Target, a bacterial MoaD/ThiS family protein: MTGVKIKVKFFAYFREVFGAREKELVVEKGATLAELFKKIIETPQQEKELLAGGQLKLQVVIMINGSVVPAEALESRRLEDHSVVAIFPMMGGG

Starting antibody Fv: VH: QVQLVQSGAEVKKPGSSVKVSCKASGGNFSLSLIHWVRQAPGQGLEWIGRIALIKGTINYNQKFKGRATITADKSTSTAYMELSSLRSEDTAVYYCARQDLDGEEDPTYWGQGTLVTVSS VL: QIQLTQSPSSLSASVGDRVTITCSASSSVKLLYWYQQKPGKAPKAWIYYGSRLASGVPSRFSGSGSGTDYTLTISSLQPEDFATYYCQQADDLPWTFGGGTKVEIK

Modelled complex:
Amino acid sequence: MTGVKIKVKFFAYFREVFGAREKELVVEKGATLAELFKKIIETPQQEKELLAGGQLKLQVVIMINGSVVPAEALESRRLEDHSVVAIFPMMGGG
Amino acid sequence: QVQLVQSGAEVKKPGSSVKVSCKASGGNFSLSLIHWVRQAPGQGLEWIGRIALIKGTINYNQKFKGRATITADKSTSTAYMELSSLRSEDTAVYYCARQDLDGEEDPTYWGQGTLVTVSS
Amino acid sequence: QIQLTQSPSSLSASVGDRVTITCSASSSVKLLYWYQQKPGKAPKAWIYYGSRLASGVPSRFSGSGSGTDYTLTISSLQPEDFATYYCQQADDLPWTFGGGTKVEIK
């Protein structure tokens, strides 16, 4: 297996949407953040909460290993083994 | 444990400005959103605006367009709301409310409130 | 902006009564919150997302509903439940609040 282990942590309303506080999964070595999202999104509702027109919604904040990742990096940011990807809604009305 | 402590009560004249502070302790201030909400005596709650510390973005209720200014100082974990051109109808208790993006349980906390009285 | 209409604006009930408060939104919302506020105090988060009780909230409280119609129910009113209850939506900015429901005990 040439996969890498990723821990995805969901916060606030995303815990309701995904039904979990966190998930661990294996992705291909060199997988992008976009490819990770394809694996964690299982329903149209989950997709609608994260994406608009195939792009990350402005209200969604992504951190990898404690550092904010810009929405523009969805297709280019590659994941390393044992990375922690935290997903937050910047809602509170937004 | 998250706490929000606001500055003390103020008495202001019409046409002046007030700046209310909200000092946060506990949690990660940089992963928080600080909202400002006011309540006129005997009345309901009205949202003024917010600052999202993680992105540095600020949003205002259009009702307060041009009068409200929200800022924050990460080094002191303090948020501020300034309201200018005060009128008697701005007399209210002003609250800060904090939402923690990384909160485990209850992500919303409120300060004790700051009474601002505007009288001629 | 999303308008919230609470009903009733006030009510008076006896200890032990079942109390129901409604909140109607002008458009569909998901991030519907309930707050309890006692005189002279800041609001306290009471119910998240229409149904999840905040930490420390007694089990006699419940929230239900979805879309445009939400309810807060107290199954057996207690003296400490005397307060004003507000609904609030966080789906869109600005945040908007219901007009409040003042609960008084006979």
């Amino acid at each position: 297996m040439t996969g890498v282990k990723i821990k995805v942590k969901f916060f606030a309303y995303f815990r309701e949407v995904f039904g979990a506080r966190e998930k661990e999964l294996v992705v291909e070595k060199g997988a992008t953040l976009a490819e990770l999202f394809k694996k964690i999104i299982e329903t149209p509702q989950q997709e609608k909460e994260l994406l608009a027109g195939g792009q990350l919604k402005l209200q969604v904040v992504i951190m990898i290993n404690g550092s904010v990742v810009p929405a523009e990096a969805l297709e280019s940011r590659r994941l390393e083994d044992h990375s922690v990807v935290a997903i937050f809604p910047m809602m509170g009305g937004g | 444990q998250v706490q929000l402590v606001q500055s003390g009560a103020e008495v202001k004249k019409p046409g002046s400005s007030v700046k209310v502070s909200c000092k946060a302790s506990g949690g990660n201030f940089s992963l928080s959103l600080i909202h400002w909400v006011r309540q006129a005596p005997g009345q309901g709650l009205e949202w003024i605006g917010r600052i999202a510390l993680i992105k540095g973005t600020i949003n205002y209720n259009q009702k307060f367009k041009g009068r409200a200014t929200i800022t924050a100082d990460k080094s002191t974990s303090t948020a501020y709301m300034e309201l200018s051109s005060l009128r008697s109808e701005d007399t209210a208790v002003y609250y800060c409310a904090r939402q923690d993006l990384d909160g485990e349980e209850d992500p919303t906390y409120w300060g004790q409130g700051t009474l601002v009285t505007v009288s001629s | 902006q999303i308008q919230l209409t609470q009903s009733p604006s006030s009510l008076s009930a006896s200890v032990g009564d079942r109390v129901t408060i409604t909140c109607s939104a002008s458009s569909s919302v998901k991030l519907l919150y309930w707050y309890q506020q006692k005189p002279g105090k800041a609001p306290k988060a009471w119910i998240y997302y229409g149904s999840r009780l905040a930490s420390g909230v007694p089990s006699r409280f419940s929230g239900s509903g979805s879309g445009t119609d939400y309810t807060l129910t107290i199954s057996s009113l207690q003296p400490e439940d005397f307060a004003t209850y507000y609904c609030q939506q966080a789906d869109d900015l600005p945040w908007t609040f219901g007009g409040g429901t003042k609960v008084e005990i006979k």

The site comprised a hydrophobic strand surface (Phe11, Val61, Met63, Phe88), neighboring helical residues (Tyr13, Arg15, Glu16, Glu49) and loops, including the C-terminal tail from Met90 to Gly94. Antibody residues are marked VH or VL throughout, and unmarked residues belong to the target. Numbering is sequential within each chain. All structures and outcomes were computed, not measured. Each design was compared with the baseline, the best sequence up to that point.

## Design 1

VH Leu33Ile and VH Thr57Ser replaced a leucine that rested against Met90 and a threonine that grazed it. The predicted verdict was neutral, and the starting sequence remained the baseline. VH Ile33 had no stable contact and VH Ser57 still grazed Met90, suggesting that the leucine's packing contributed little.

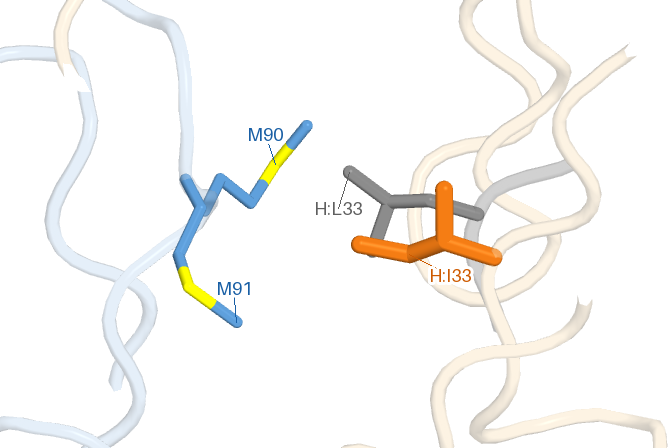
VH Leu33Ile near Met90 and Met91, with the old side chain gray, the new one orange and target residues blue. These views use one predicted model apiece and draw its polar contacts as dashes; the text follows the consensus of the predictions, so the two can differ.

## Design 2

VH Leu101Tyr altered a CDR-H3 residue lying against Phe88. Applied to the baseline, it was predicted to disfavor binding strongly and was dropped. The complex could not be modelled reliably, possibly because the larger, rigid ring did not fit.

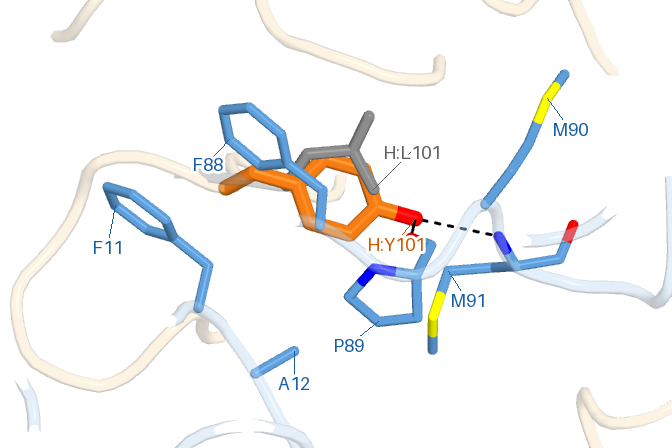
VH Leu101Tyr among Phe11, Ala12 and Phe88 through Met91.

## Design 3

VH was left intact while VL Asp91Met replaced an aspartate in marginal contact with Gly93. Its computed effect was highly unfavorable, and it was discarded. No dependable binding geometry emerged, and the slight original contact did not explain so large a loss.

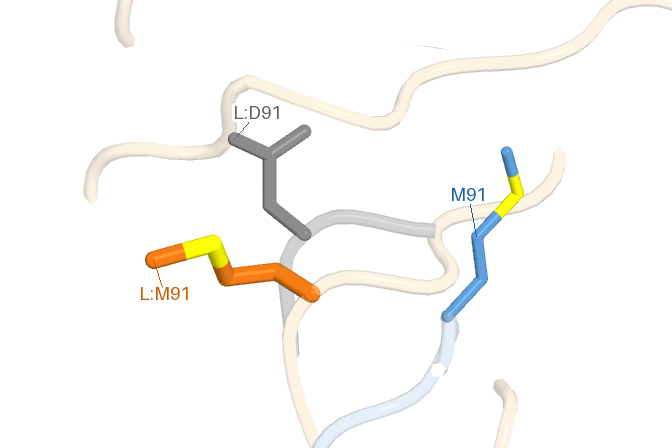
VL Asp91Met beside the target's Met91.

## Design 4

VH Ile54Val and VH Lys55Arg changed CDR-H2, where the isoleucine met Val61 and Val68, and the lysine lay against Met90 while hydrogen-bonding to the Leu58 backbone. The pair was predicted to make the antibody a tighter binder and was carried forward.

VH Val54 kept both contacts, VH Arg55 added a hydrogen bond to the Val60 backbone, and VH Leu101 gained Met90. Arginine's ability to bridge two backbone carbonyls offered a plausible reason, although neither mutation was tested alone.

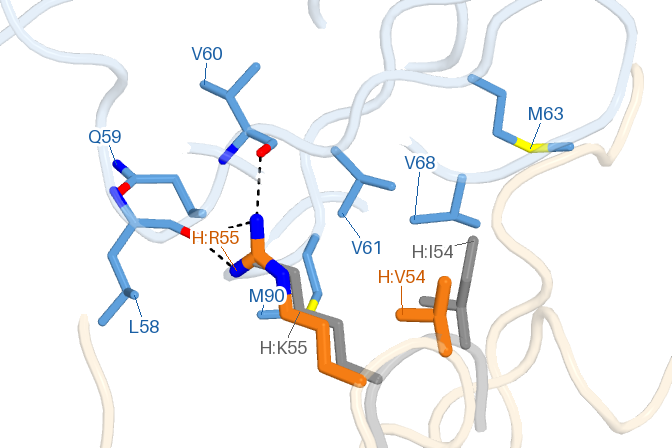
VH Ile54Val and VH Lys55Arg with Leu58, Val60, Val61, Val68 and Met90.

## Design 5

VH Gly103Ala added a methyl group where the glycine brushed Phe11 and Arg15. Scoring predicted neither gain nor loss, so the baseline stood. The alanine made the same faint contacts, and VL Tyr49 lost Ala12 at no evident cost.

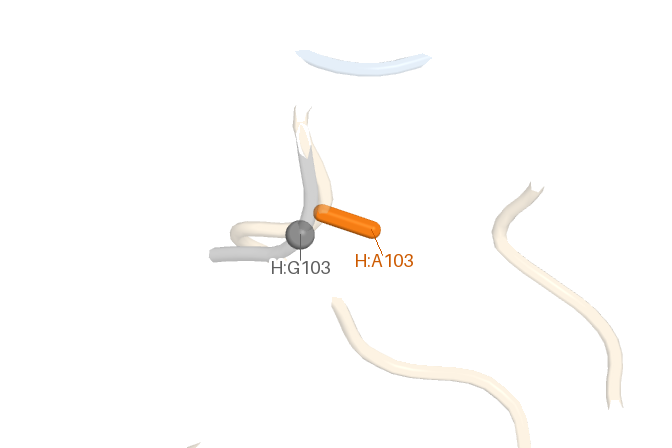
VH Gly103Ala, with no target residue near enough to be drawn.

## Design 6

VH Ser30Arg, VH Leu33Glu and VH Gln99Asn were combined; of the original residues, only the leucine had a steady partner, Met90. On the baseline, the set disfavored predicted binding and was not kept.

VH Glu33 hydrogen-bonded to the Met91 backbone, VH Asn99 grazed Met91, and VH Arg30 made no lasting contact. Losses elsewhere may have outweighed the new bond: VH Leu101 left Met90, VL Tyr49 left Ala12, and VL Arg52 lost its salt bridge to Glu16.

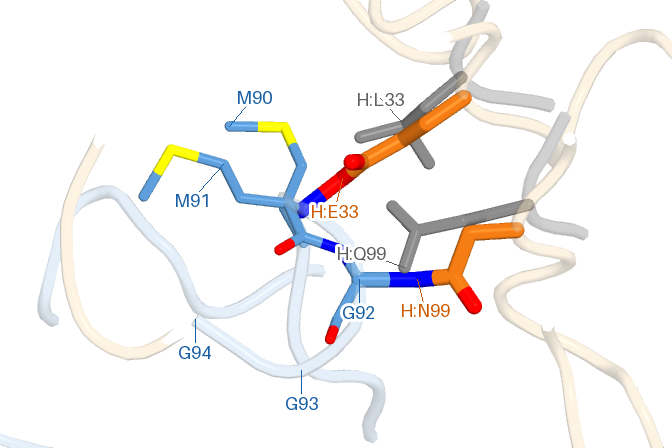
VH Leu33Glu and VH Gln99Asn beside Met90 through Gly94.

## Design 7

VH Leu33Glu was paired with VH Gly103Ala, replacing the leucine on Met90 and the glycine near Phe11 and Arg15. The modelled effect was unfavorable, leaving the baseline unchanged. VH Glu33 lay against Met91 and bonded to its backbone, and VH Glu105 gained a salt bridge to Arg21, but VH Arg55 lost Met90. Since the alanine alone had been neutral, the glutamate was the likelier cause.

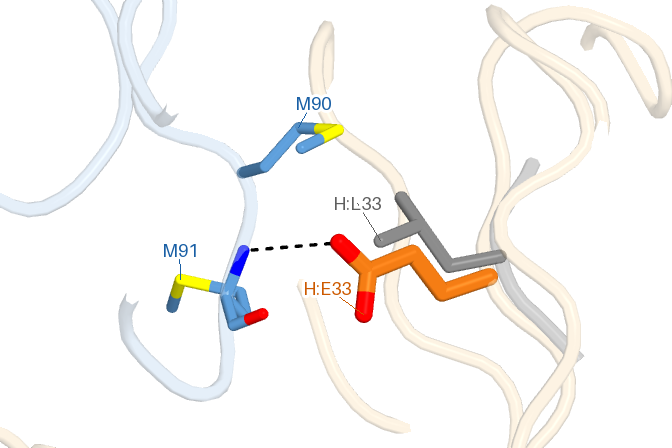
VH Leu33Glu with Met90 and Met91.

## Design 8

VH Leu33Glu and VL Ala90Phe replaced the leucine on Met90 and an alanine whose backbone hydrogen-bonded to that of Gly92. The result was expected to be a much looser binder and was set aside.

VH Glu33 again engaged Met91, while VH Leu101 lost Met90. VL Phe90 preserved the backbone bond but added no packing, suggesting that its ring was poorly accommodated in these surroundings.

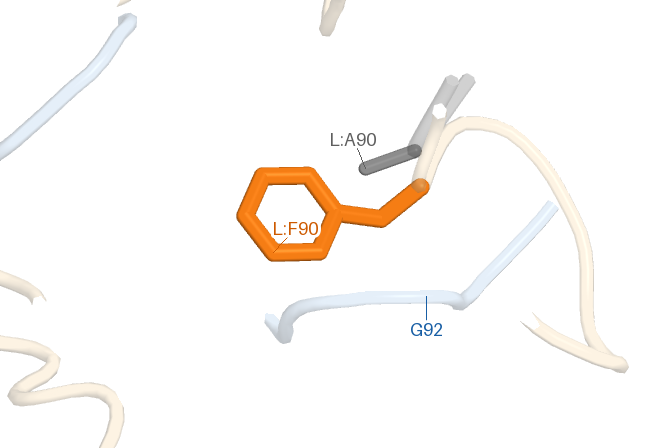
VL Ala90Phe next to Gly92.

## Design 9

VH Leu33Glu alone removed the leucine that contacted Met90. The computed verdict was a loss, and the baseline was retained. The glutamate made the same Met91 contacts, while VH Val54 gained Met90 and VH Asp102 gained Phe11. These additions did not explain the decline; partly burying a carboxylate may have cost more than its hydrogen bond repaid.

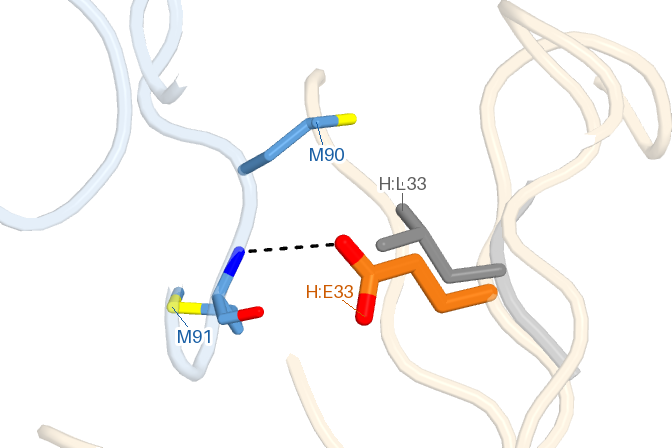
VH Leu33Glu alongside Met90 and Met91.

## Design 10

VH Leu33Glu, VL Ala90Phe and VL Trp95Phe were introduced together. The leucine had touched Met90, the alanine had bonded to the Gly92 backbone, and the tryptophan had no consistent target contact. Applied to the baseline, they were predicted to favor binding, and all three were carried forward.

VH Glu33 bonded to the Met91 backbone, all three new side chains packed around Met91, and VL Phe95 also met Gly92. Elsewhere, gains included VH Leu31 on Phe88, and losses included the salt bridge from VL Arg52 to Glu16. Only VL Trp95Phe distinguished this design from Design 8, so it accounted for the reversal in that background. The smaller ring plausibly made room for VL Phe90 and the tail, but it was never tested alone.

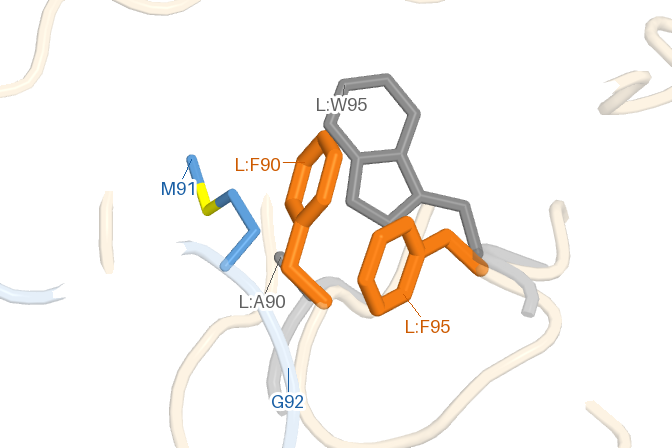
VL Ala90Phe and VL Trp95Phe with Met91 and Gly92.

## Design 11

VH Glu33Arg, VH Ala52Asp and VH Leu101Val changed residues that had, respectively, bonded to Met91, grazed Met90, and rested on Phe88 and Met90. The predicted effect was very unfavorable, and none was kept. No reliable complex was obtained. Reversing one charge, adding another beside a methionine and shortening a hydrophobic side chain could each have contributed.

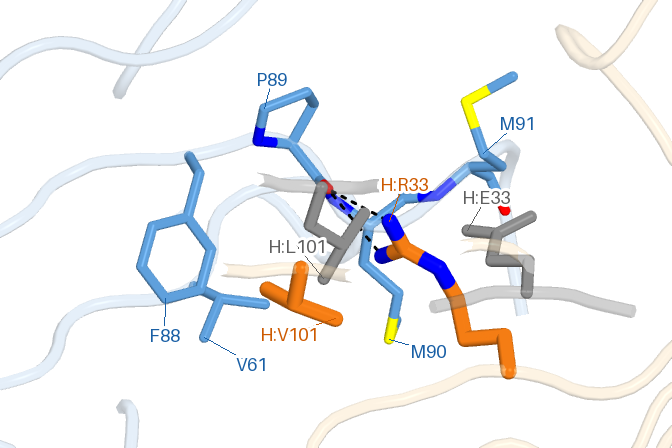
VH Glu33Arg and VH Leu101Val near Val61 and Phe88 through Met91.

## Design 12

This design combined VH Leu31Phe, VH Arg55Phe and VL Asp91Tyr. The leucine had covered Met63 and Phe88, the arginine had bonded to Leu58 and Val60, and the aspartate had shared a backbone hydrogen bond with Gly93. The variant was predicted to bind far more loosely and was rejected. Its placement on the target was uncertain. Phenylalanine could not supply arginine's side-chain hydrogen bonds, but the individual effects were not separable.

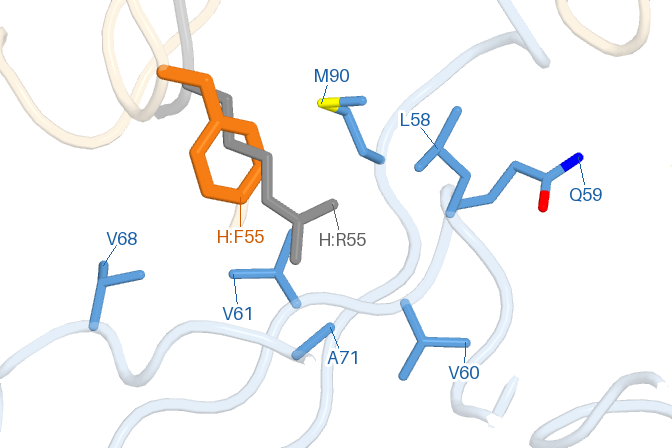
VH Arg55Phe near Leu58 through Val61, Val68, Ala71 and Met90.

## Design 13

VH Ser30Arg replaced a serine with no steady partner on the target. It scored as neutral for predicted binding and was not adopted. The arginine found no partner either, consistent with a position outside the interface.

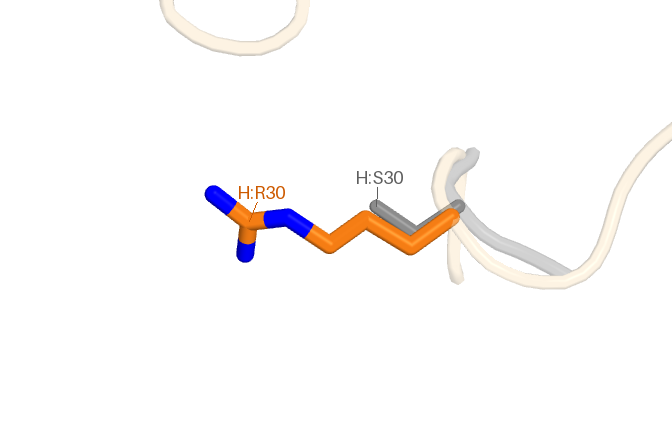
VH Ser30Arg, with no target residue within drawing range.

## Design 14

VH His35Pro and VL Asp91Tyr replaced a histidine that skimmed Met91 and the aspartate bonded to Gly93. Added to the baseline, they strongly disfavored modelled binding and were dropped.

VL Tyr91 made backbone bonds to Gly93 and Gly94 and leaned on Gly94, whereas VH Pro35 had no stable contact. VH Leu101 lost Met90, and VL Lys30 lost Tyr13. Proline may have distorted the strand supporting CDR-H1, although the tyrosine could not be excluded as a cause.

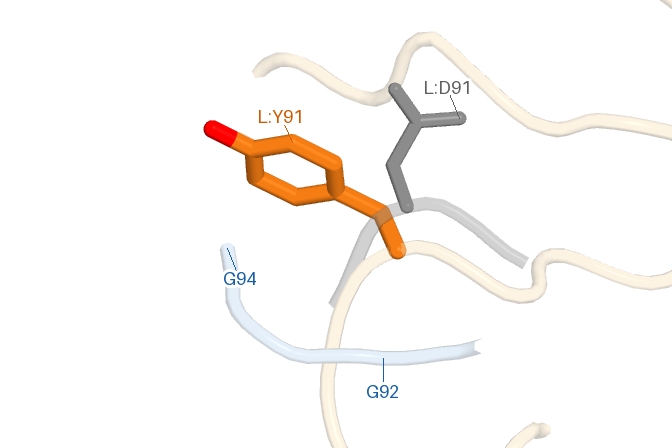
VL Asp91Tyr beside Gly92 and Gly94.

## Design 15

VH Arg55Gln and VL Lys30Tyr removed two positive charges. The arginine had held Leu58, Val60 and Met90, and the lysine had lain against Tyr13 while forming a salt bridge with Glu49. The computed effect was sharply unfavorable, so the baseline stood.

VH Gln55 touched only Val61, VL Tyr30 scarcely reached Glu49, and both VH Val54 and VH Leu101 lost Met90. The removal of polar anchors from two parts of the site probably explained the loss.

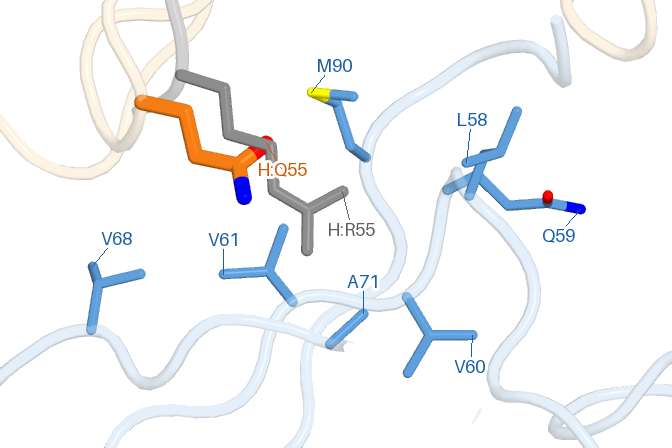
VH Arg55Gln with Leu58 through Val61, Val68, Ala71 and Met90.

## Design 16

VH Thr57Ile replaced a threonine at the fringe of Met90. It was predicted to yield a tighter binder and was adopted. The isoleucine only brushed Leu58 and Met90, but VH Leu101 shifted from Phe88 toward Ala12, Pro89 and Met91, and VH Asp102 lost Phe11. A nonpolar side chain may have suited this hydrophobic edge, although its light contacts did not fully explain the gain.

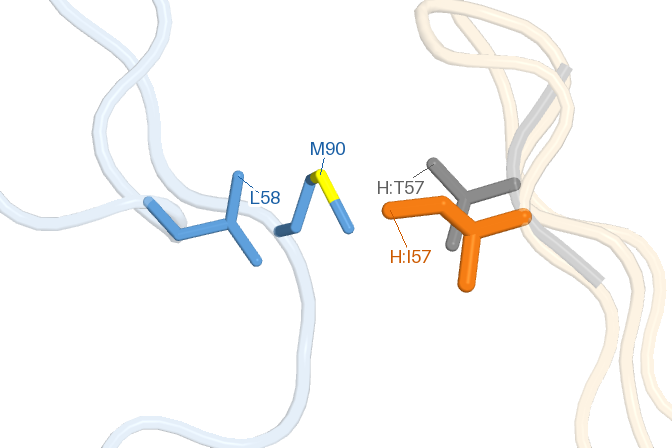
VH Thr57Ile near Leu58 and Met90.

## Final design and target preferences

Design 16 was the best overall, with predicted binding far better than at the start. It carried VH Leu33Glu, VH Ile54Val, VH Lys55Arg, VH Thr57Ile, VL Ala90Phe and VL Trp95Phe.

Final sequence: VH: QVQLVQSGAEVKKPGSSVKVSCKASGGNFSLSEIHWVRQAPGQGLEWIGRIALVRGIINYNQKFKGRATITADKSTSTAYMELSSLRSEDTAVYYCARQDLDGEEDPTYWGQGTLVTVSS VL: QIQLTQSPSSLSASVGDRVTITCSASSSVKLLYWYQQKPGKAPKAWIYYGSRLASGVPSRFSGSGSGTDYTLTISSLQPEDFATYYCQQFDDLPFTFGGGTKVEIK

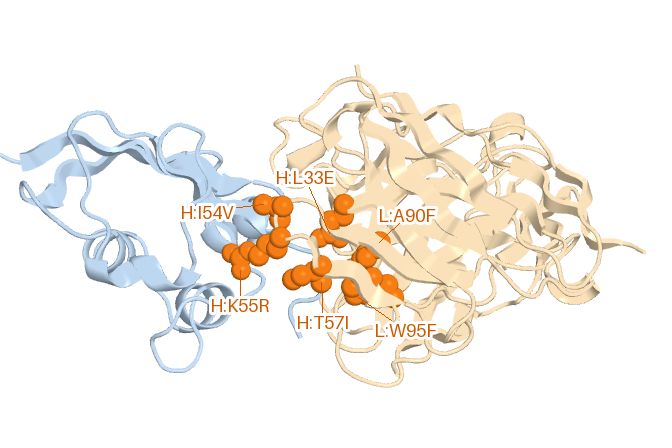
The final complex, with the target pale blue, the antibody pale orange and side chains that differ from the start as orange spheres.

The predictions favored a binder that enclosed the tail's methionines and hydrogen-bonded to its backbone. VL Tyr33, VL Phe90, VL Phe95 and VH Leu101 surrounded Met91, while VH Glu33, VH Arg50 and the backbones of VL Phe90 and VL Asp91 held the tail's main chain. VH Glu33 and VL Phe90 were favored only in combination with VL Phe95.

Around this core, the models preferred aliphatic residues at VH positions 54 and 57, and arginine at VH position 55 to reach the Leu58 and Val60 backbones. The best design also retained VH Leu31 on Met63 and Phe88, VL Tyr49 on Tyr13, and complementary charges: VH Glu104 with Lys9, Arg15 and Arg21, VL Lys30 with Glu49, and VL Arg52 with Glu16.

The predictions argued against tyrosine at VH position 101 and against introducing VH Glu33 alone. Every design that replaced VL Asp91 or VH Arg55 fared far worse, although the arginine was changed only alongside other residues. The substitutions tried at VH positions 30 and 103 offered no predicted benefit.